Side-chain replacements in a minibinder against an NADH:ubiquinone oxidoreductase subunit domain

The target was a bacterial NADH:ubiquinone oxidoreductase 30kDa subunit domain-containing protein.

Target sequence: MKEDLIIKQLTEKFGSGISETSNPSPRRMFATVNKEILNEVIKYLRDTFNFYHLSTITGVDKGDFELNYHFANELTCVTLRVTVPRAEPNINSICEVIPGAVLYEREIQDMYGIKVANIPDGRPLVTSDDWPEDNYPLRKDWTFERPKEVIPGEQNGD

Starting binder sequence: GEEAAREFLEAVERVVASNLSGRRRLREFLFAFGDYLEKVDDLDELHAAAEAIAEGRRRVLESIRRDQ

Modelled complex:
Amino acid sequence: MKEDLIIKQLTEKFGSGISETSNPSPRRMFATVNKEILNEVIKYLRDTFNFYHLSTITGVDKGDFELNYHFANELTCVTLRVTVPRAEPNINSICEVIPGAVLYEREIQDMYGIKVANIPDGRPLVTSDDWPEDNYPLRKDWTFERPKEVIPGEQNGD
Amino acid sequence: GEEAAREFLEAVERVVASNLSGRRRLREFLFAFGDYLEKVDDLDELHAAAEAIAEGRRRVLESIRRDQ
Repeated sequence: MKEDLIIKQLTEKFGSGISETSNPSPRRMFATVNKEILNEVIKYLRDTFNFYHLSTITGVDKGDFELNYHFANELTCVTLRVTVPRAEPNINSICEVIPGAVLYEREIQDMYGIKVANIPDGRPLVTSDDWPEDNYPLRKDWTFERPKEVIPGEQNGD
Repeated sequence: GEEAAREFLEAVERVVASNLSGRRRLREFLFAFGDYLEKVDDLDELHAAAEAIAEGRRRVLESIRRDQ
């Protein structure tokens, strides 16, 4: 019920910037969003429908990258899907609207090599010391073997 | 499916119980996360996976904080 209203208002406000929408089961909504308007859509959902909670960001390598931003309010959840081109993979940070997104955005940079523009703290999260450059472990073409010599303390529980 | 979620949660348990450094725990969590997402086929599974991933991350981060 509330989901039908949210979907209707999203499509009315953003037009062609919103595509593929669905509500496949109660409390589970989906909308595909053009990456260029992502922050505006998130701000609208936050301000109009109280989607203040970002549960996580998930990614999938489908040739181009698919990012899914999973938001919740007290009543329901919405997942915003964004396609990021593989050739020059970039997306704007959402931290100005959702400050808690920064660690998820660092994960995306580390795991997929997607450049997150204007990220407040873009330091490598898990790949800074011992990870070879240009190695993105959640890409489908990743062939990296874990270097045992460059992770000396981890196997001993430091 | 159900098996993928179970495998993911078992991986989270192994990370939480490990002697790994905080950064390595989070990295191992992210590998398990990626393995899980490769097995997700539809939107309902994606929503369920996101919930499990958020819970797993919380548990891993708590284990890191506890050991600091």

All structures and effects on binding described here came from calculation rather than experiment.

(1) The first variant combined L20M/L37V/L43A. In the binder, Leu20 lay in a loop without steady target contact, Leu37 in helix 2 rested on target Thr58, and Leu43 in helix 3 lay against target Pro24 and Phe30. The set was predicted to be tolerated, ranking about level with the starting design, which remained the template. Met20 made no lasting contact, Val37 still reached Thr58, and Ala43 kept only Phe30. Binder Asp44 lost its contact with target Pro24 and its backbone hydrogen bond to target Arg28, while binder His47 gained contact with Phe30. These shifts may have offset one another, but the individual effects could not be separated.

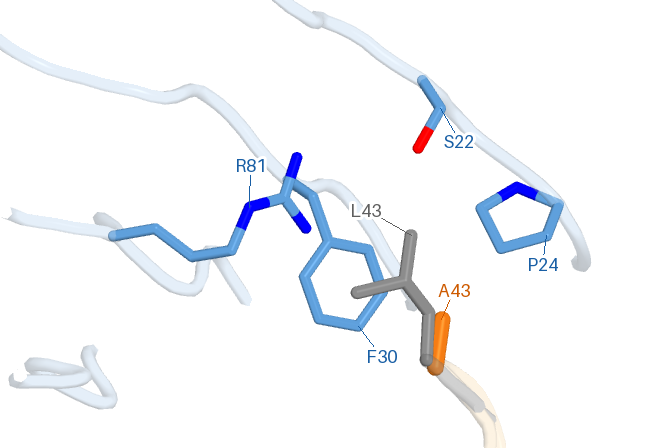
L43A near target Pro24 and Phe30, with the old side chain in gray, the new one in orange and target residues in blue. Here and below, any dashes link polar atoms that lie close in one sampled model; the discussion ignores those that don't recur across predictions.

(2) A48E replaced a helix 3 alanine that only grazed target Arg28. Computed binding went up, and the variant became the template. Glu48 formed a salt bridge with Arg28, suggesting that the longer, negatively charged side chain engaged a positive group of which alanine could make little use.

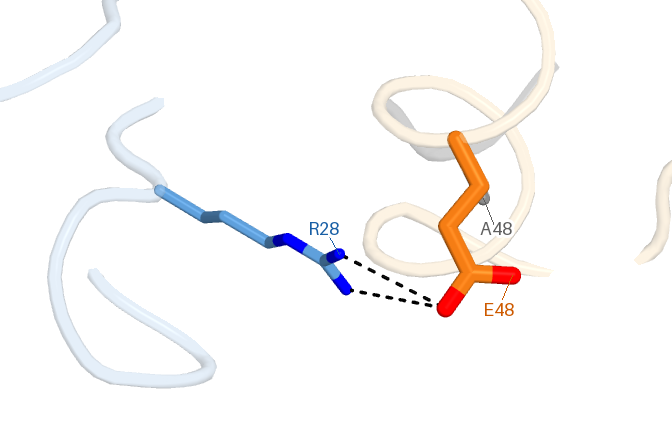
A48E beside target Arg28.

(3) L37Q put an amide in place of the helix 2 leucine that lay on target Thr58. The variant ranked lower than the template and was dropped. Gln37 contacted target Thr58 and Gly59 and formed hydrogen bonds to the Gly59 backbone and to target Tyr112. These bonds may not have repaid the cost of stripping water from a polar group at a site previously filled by an aliphatic one.

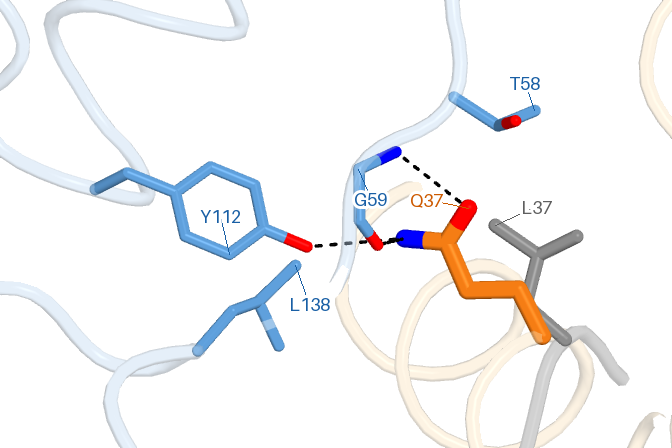
L37Q with target Thr58, Gly59, Tyr112 and Leu138.

(4) L26K altered a helix 2 residue that packed against target Leu125 and Val126. The replacement was predicted to impair binding and was not kept. Lys26 retained only Val126, and binder Arg27 no longer packed on that valine. Binder Arg23 gained packing on target Ser128, and binder Phe31 on target Met111. A charged side chain was probably a poorer partner than leucine for this hydrophobic stretch of target loop.

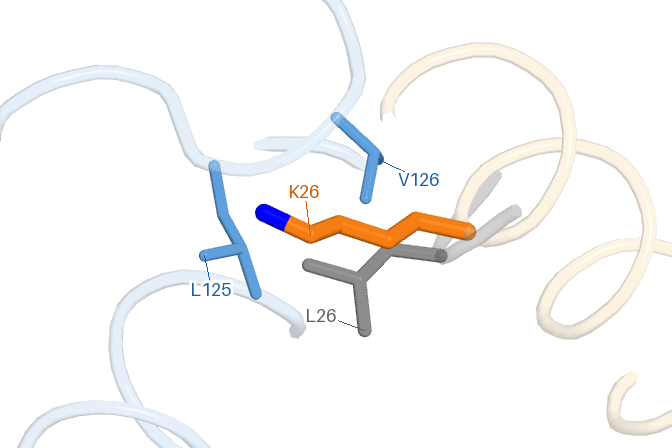
L26K next to target Leu125 and Val126.

(5) L43F enlarged the helix 3 leucine, which in the current template contacted target Phe30. The calculation disfavored it, so Leu43 stayed. Phe43 kept Phe30 and also reached target Arg81. The contacts did not explain the decline, although a rigid ring may have fitted the site less comfortably.

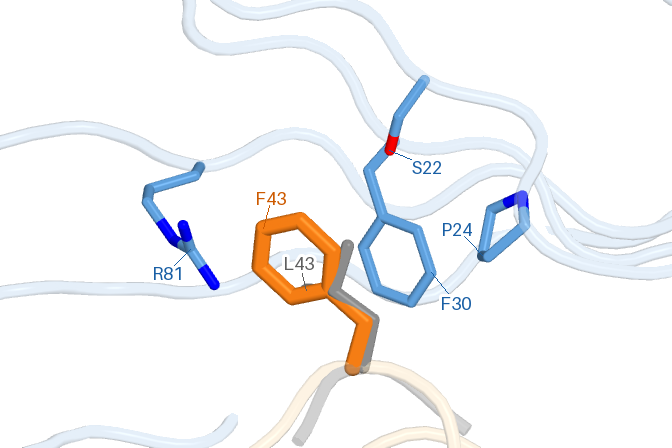
L43F among target Pro24, Phe30 and Arg81.

(6) R57M replaced a helix 3 arginine that hydrogen-bonded to target Thr56, packed against target Tyr104 and formed a salt bridge with target Glu107. Computed binding fell sharply, and the variant was discarded. The complex could not be modelled reliably, so no contacts were assigned to Met57. Methionine is long and flexible but lacks the charged, hydrogen-bonding guanidinium group, whose removal was the likely cause.

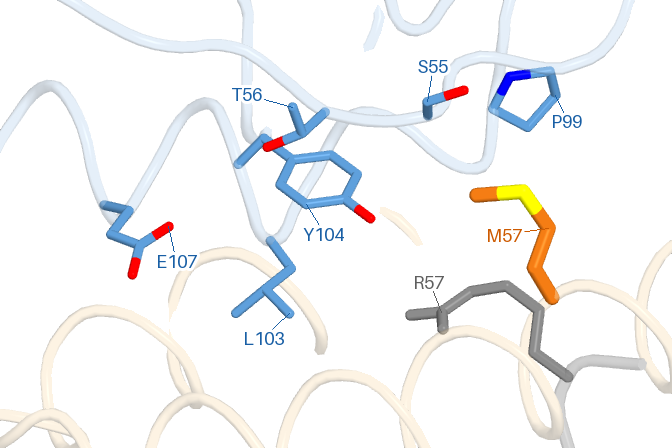
R57M with target Thr56, Tyr104 and Glu107.

(7) L37F introduced an aromatic ring at the helix 2 leucine that covered target Thr58. It ranked lower, leaving the template unchanged. Phe37 contacted both Thr58 and target Val60. In helix 3, binder Leu46 and His47 gained contact with target Phe30, but Leu46 lost target Asn68 and binder Asp44 lost a salt bridge with target Arg28. The ring may have displaced the neighboring helix. Taken with the glutamine and valine variants, this suggested that position 37 suited a moderately sized aliphatic residue.

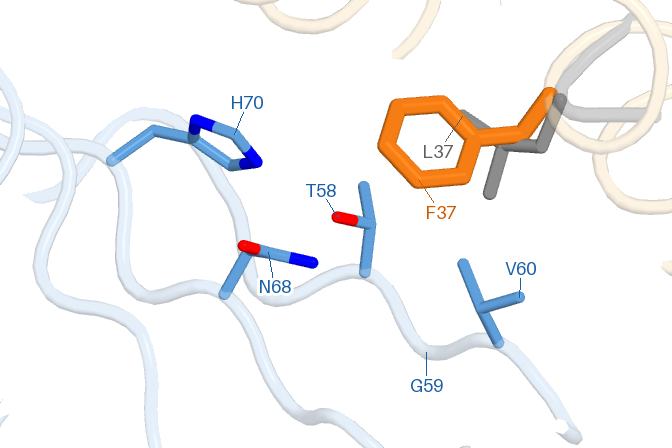
L37F near target Thr58, Val60 and Asn68.

(8) F33L shortened another helix 2 residue that rested on target Thr58. This replacement was predicted to be damaging and was set aside. Leu33 had no persistent contact with the target, so it apparently gave up the ring's packing and supplied nothing in return.

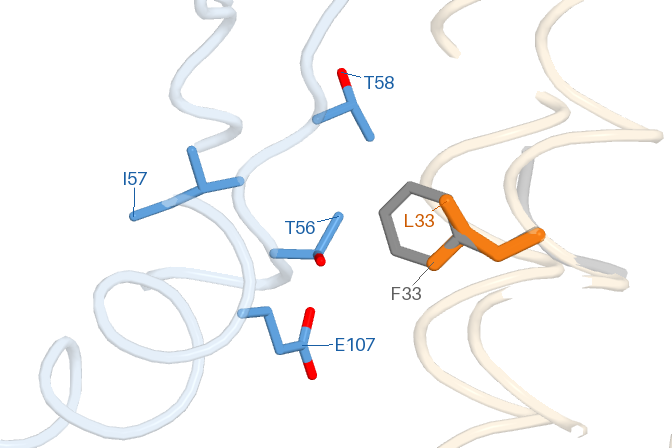
F33L beside target Ile57, Thr58 and Glu107.

(9) The next variant carried N19S/G22P/H47F. Neither Asn19, in a binder loop, nor Gly22, in helix 2, made steady target contact, whereas His47 in helix 3 packed on target Arg28 and Cys77. The calculation favored the combination, and all three replacements entered the template. Ser19 and Pro22 also lacked steady contacts, while Phe47 lay against target Arg28, Met29 and Thr79. Binder Leu26 lost contact with target Val126, and the salt bridge from binder Glu48 to Arg28 disappeared. The phenyl ring may have covered the target strands better, and proline may have stiffened the start of helix 2, but no replacement was tested alone.

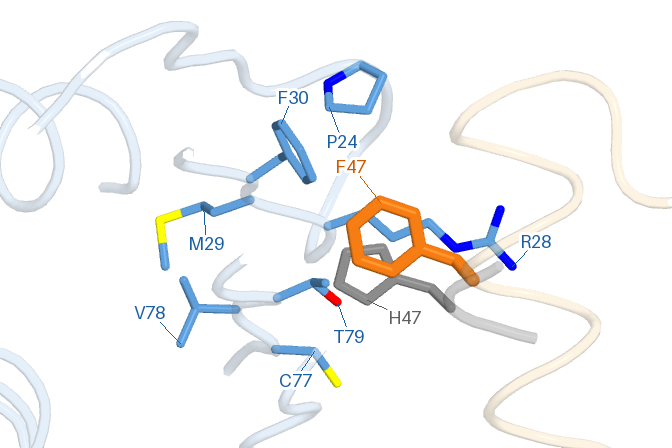
H47F with target Arg28, Met29, Cys77 and Thr79.

(10) R57Y exchanged the helix 3 arginine that engaged target Thr56, Tyr104 and Glu107 for tyrosine. The variant ranked far lower and was rejected. No dependable binding arrangement emerged. Tyrosine can pack and donate a hydrogen bond, but like methionine it is uncharged, which pointed again to the salt bridge with Glu107.

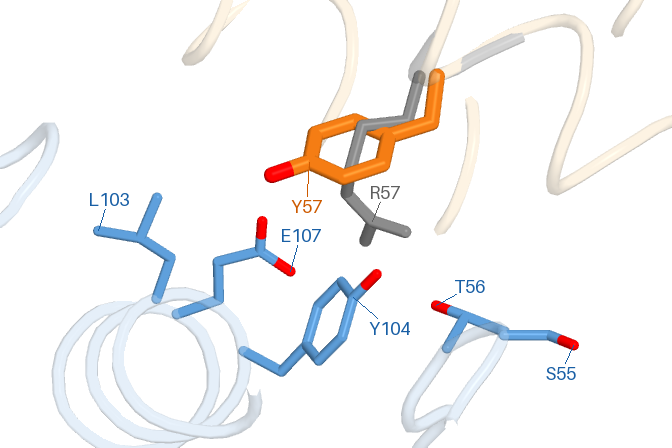
R57Y, overlaid on the earlier design's pose, with target Thr56, Tyr104 and Glu107.

(11) E38Q/L46T/R57L changed both interface helices of the binder. Glu38 in helix 2 only brushed target Val60, Asp61 and Lys140. In helix 3, Leu46 packed on target Asn68 and His70, and Arg57 held its contacts with Thr56, Tyr104 and Glu107. The set was predicted to impair binding severely and was not adopted. Once more, the binder's position on the target was uncertain. Given the earlier results at position 57, losing the arginine could have been sufficient, leaving the effects of Gln38 and Thr46 unknown.

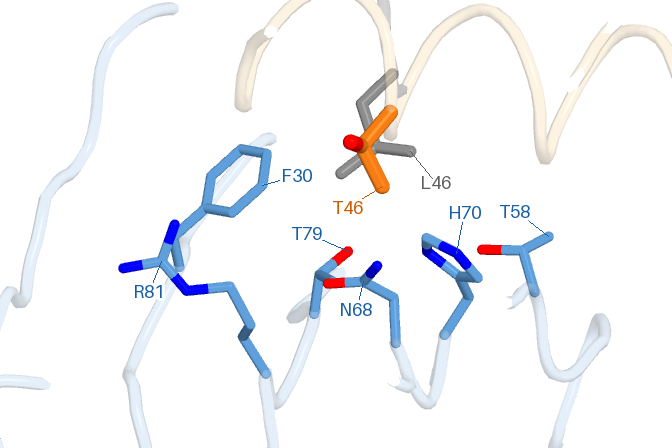
L46T near target Asn68, His70 and Arg81.

(12) I53F enlarged a helix 3 isoleucine that made only marginal contact with target Thr56 and Thr58. The calculation strongly disfavored it, and Ile53 was retained. Phe53 packed on target Thr56 and Tyr104, and binder Asp44 gained a backbone hydrogen bond to target Arg28. However, binder Arg57 lost its hydrogen bond to Thr56, and binder Leu37 came away from Thr58. The ring probably crowded the middle of the interface and disturbed its neighbors.

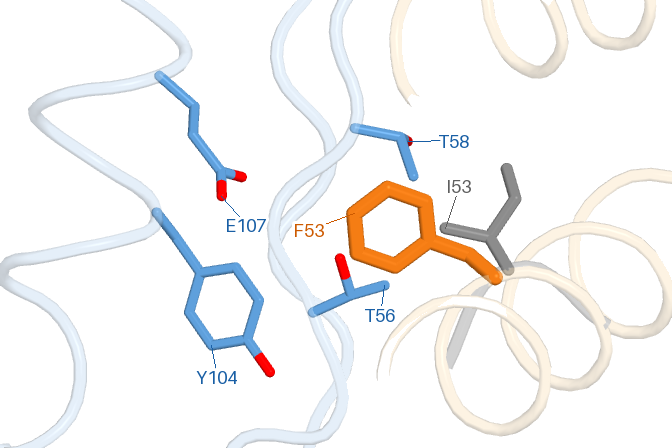
I53F among target Thr56, Thr58 and Tyr104.

(13) L43V trimmed the helix 3 leucine, which in this template touched target Pro24 and Phe30. Computed binding went down, and the template was unchanged. Val43 contacted only Phe30, and binder Asp44 lost its hydrogen bond to target Ser25. Size alone was an unlikely explanation, since the smaller alanine had been tolerated, albeit alongside other replacements. Valine's branching near the backbone, which suits a helix poorly, may have contributed.

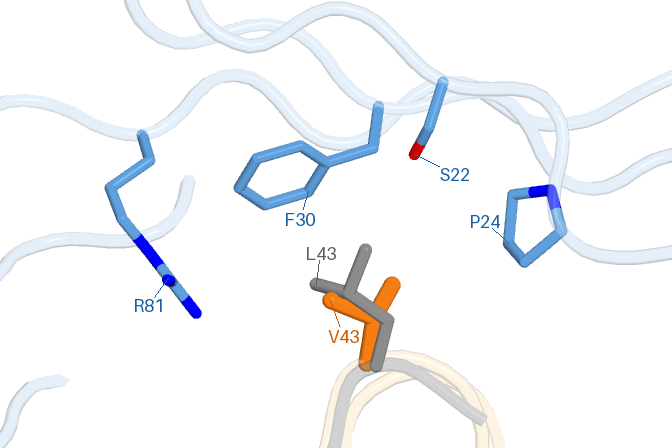
L43V with target Pro24, Phe30 and Arg81.

(14) F33K placed a positive charge at the helix 2 position where phenylalanine lay on target Thr58. The replacement was predicted to be advantageous, and this variant became the template. Lys33 preserved the Thr58 contact, hydrogen-bonded to the backbone of target Ile57 and formed a salt bridge with target Glu107, although binder Arg57 lost its hydrogen bond to target Thr56. Unlike leucine, lysine was apparently long enough to pack on the threonine while delivering an amino group to polar partners nearby.

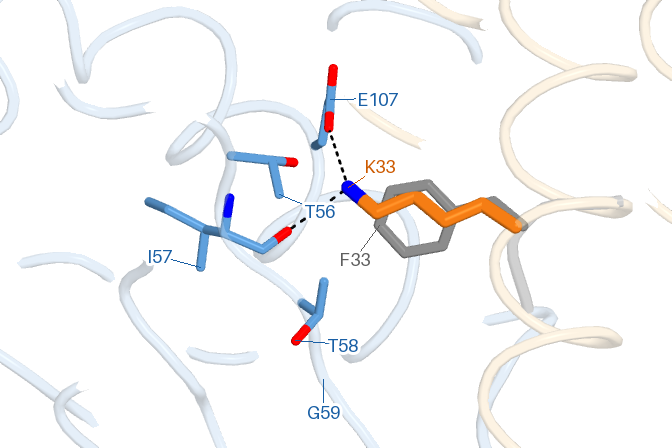
F33K with target Ile57, Thr58 and Glu107.

(15) L46F replaced the helix 3 leucine seated against target Asn68 and His70. The variant ranked far below the template and was dropped. Despite its greater size, Phe46 only skimmed target Asn68 and Arg81 and no longer packed on His70. The ring probably could not settle into the space that leucine had occupied on these strands.

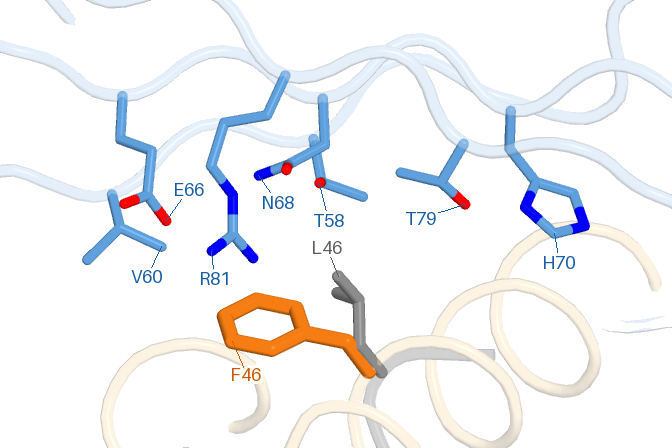
L46F near target Asn68, His70 and Arg81.

(16) D44E/L46V/F47I altered a cluster in helix 3. Asp44 had a hydrogen bond to target Ser25 and a salt bridge with target Arg28, Leu46 packed on target Asn68 and His70, and Phe47 covered target Arg28, Met29 and Thr79. Together the replacements were predicted to be highly damaging, and none was kept. Glu44 retained only the Ser25 bond, Val46 made just glancing contacts, and Ile47 packed only on Arg28. Binder Glu48 regained its salt bridge with Arg28. Reduced packing across the target strands was a plausible cause, though the loss could not be assigned to one replacement.

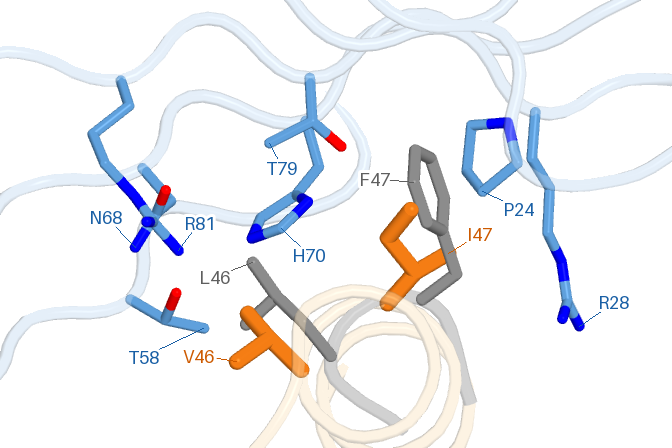
F47I and L46V with target Arg28, Asn68, His70 and Thr79.

The best design was variant 14, which carried N19S/G22P/F33K/H47F/A48E. It ranked far higher than the starting design, and its interface was predicted with confidence.

Final binder sequence: GEEAAREFLEAVERVVASSLSPRRRLREFLFAKGDYLEKVDDLDELFEAAEAIAEGRRRVLESIRRDQ

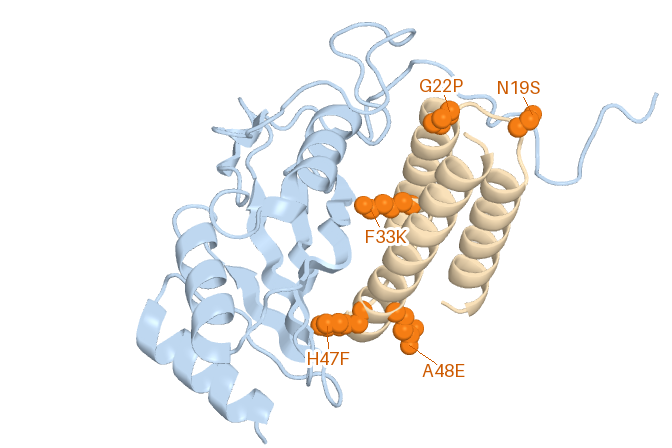
The final complex, with the target in pale blue, the binder in pale orange and side chains that differ from the start as orange spheres.

Overall, the predictions favored positive charge from the binder around target Glu107. Arg57 was lost only in variants that had no reliable pose, and a long, basic side chain at position 33 added a further salt bridge. Around target Arg28, they favored the acidic Asp44 and Glu51, which formed salt bridges in the final model, and Glu48, whose own bridge did not persist. Phenylalanine suited position 47, although it was introduced only in combination.

The favored nonpolar contacts came from binder Leu26 on target Val126, Leu37 on Thr58, Leu43 on Pro24 and Phe30, Leu46 on Asn68 and His70, and Ile53 on Thr56. Several helix 2 residues also carried the modelled interface but were never varied: Arg23 and Arg27 paired with target Asp129 and Asp130, and Leu30 and Phe31 packed near target Met111 and Trp131. Binder Asp35 and Glu38 added salt bridges to target Arg146 and Lys140. The predictions argued against an uncharged residue at binder position 57, lysine at 26, leucine at 33, glutamine at 37, valine at 43, and phenylalanine at 37, 43, 46 or 53, even where the new side chain touched more of the target.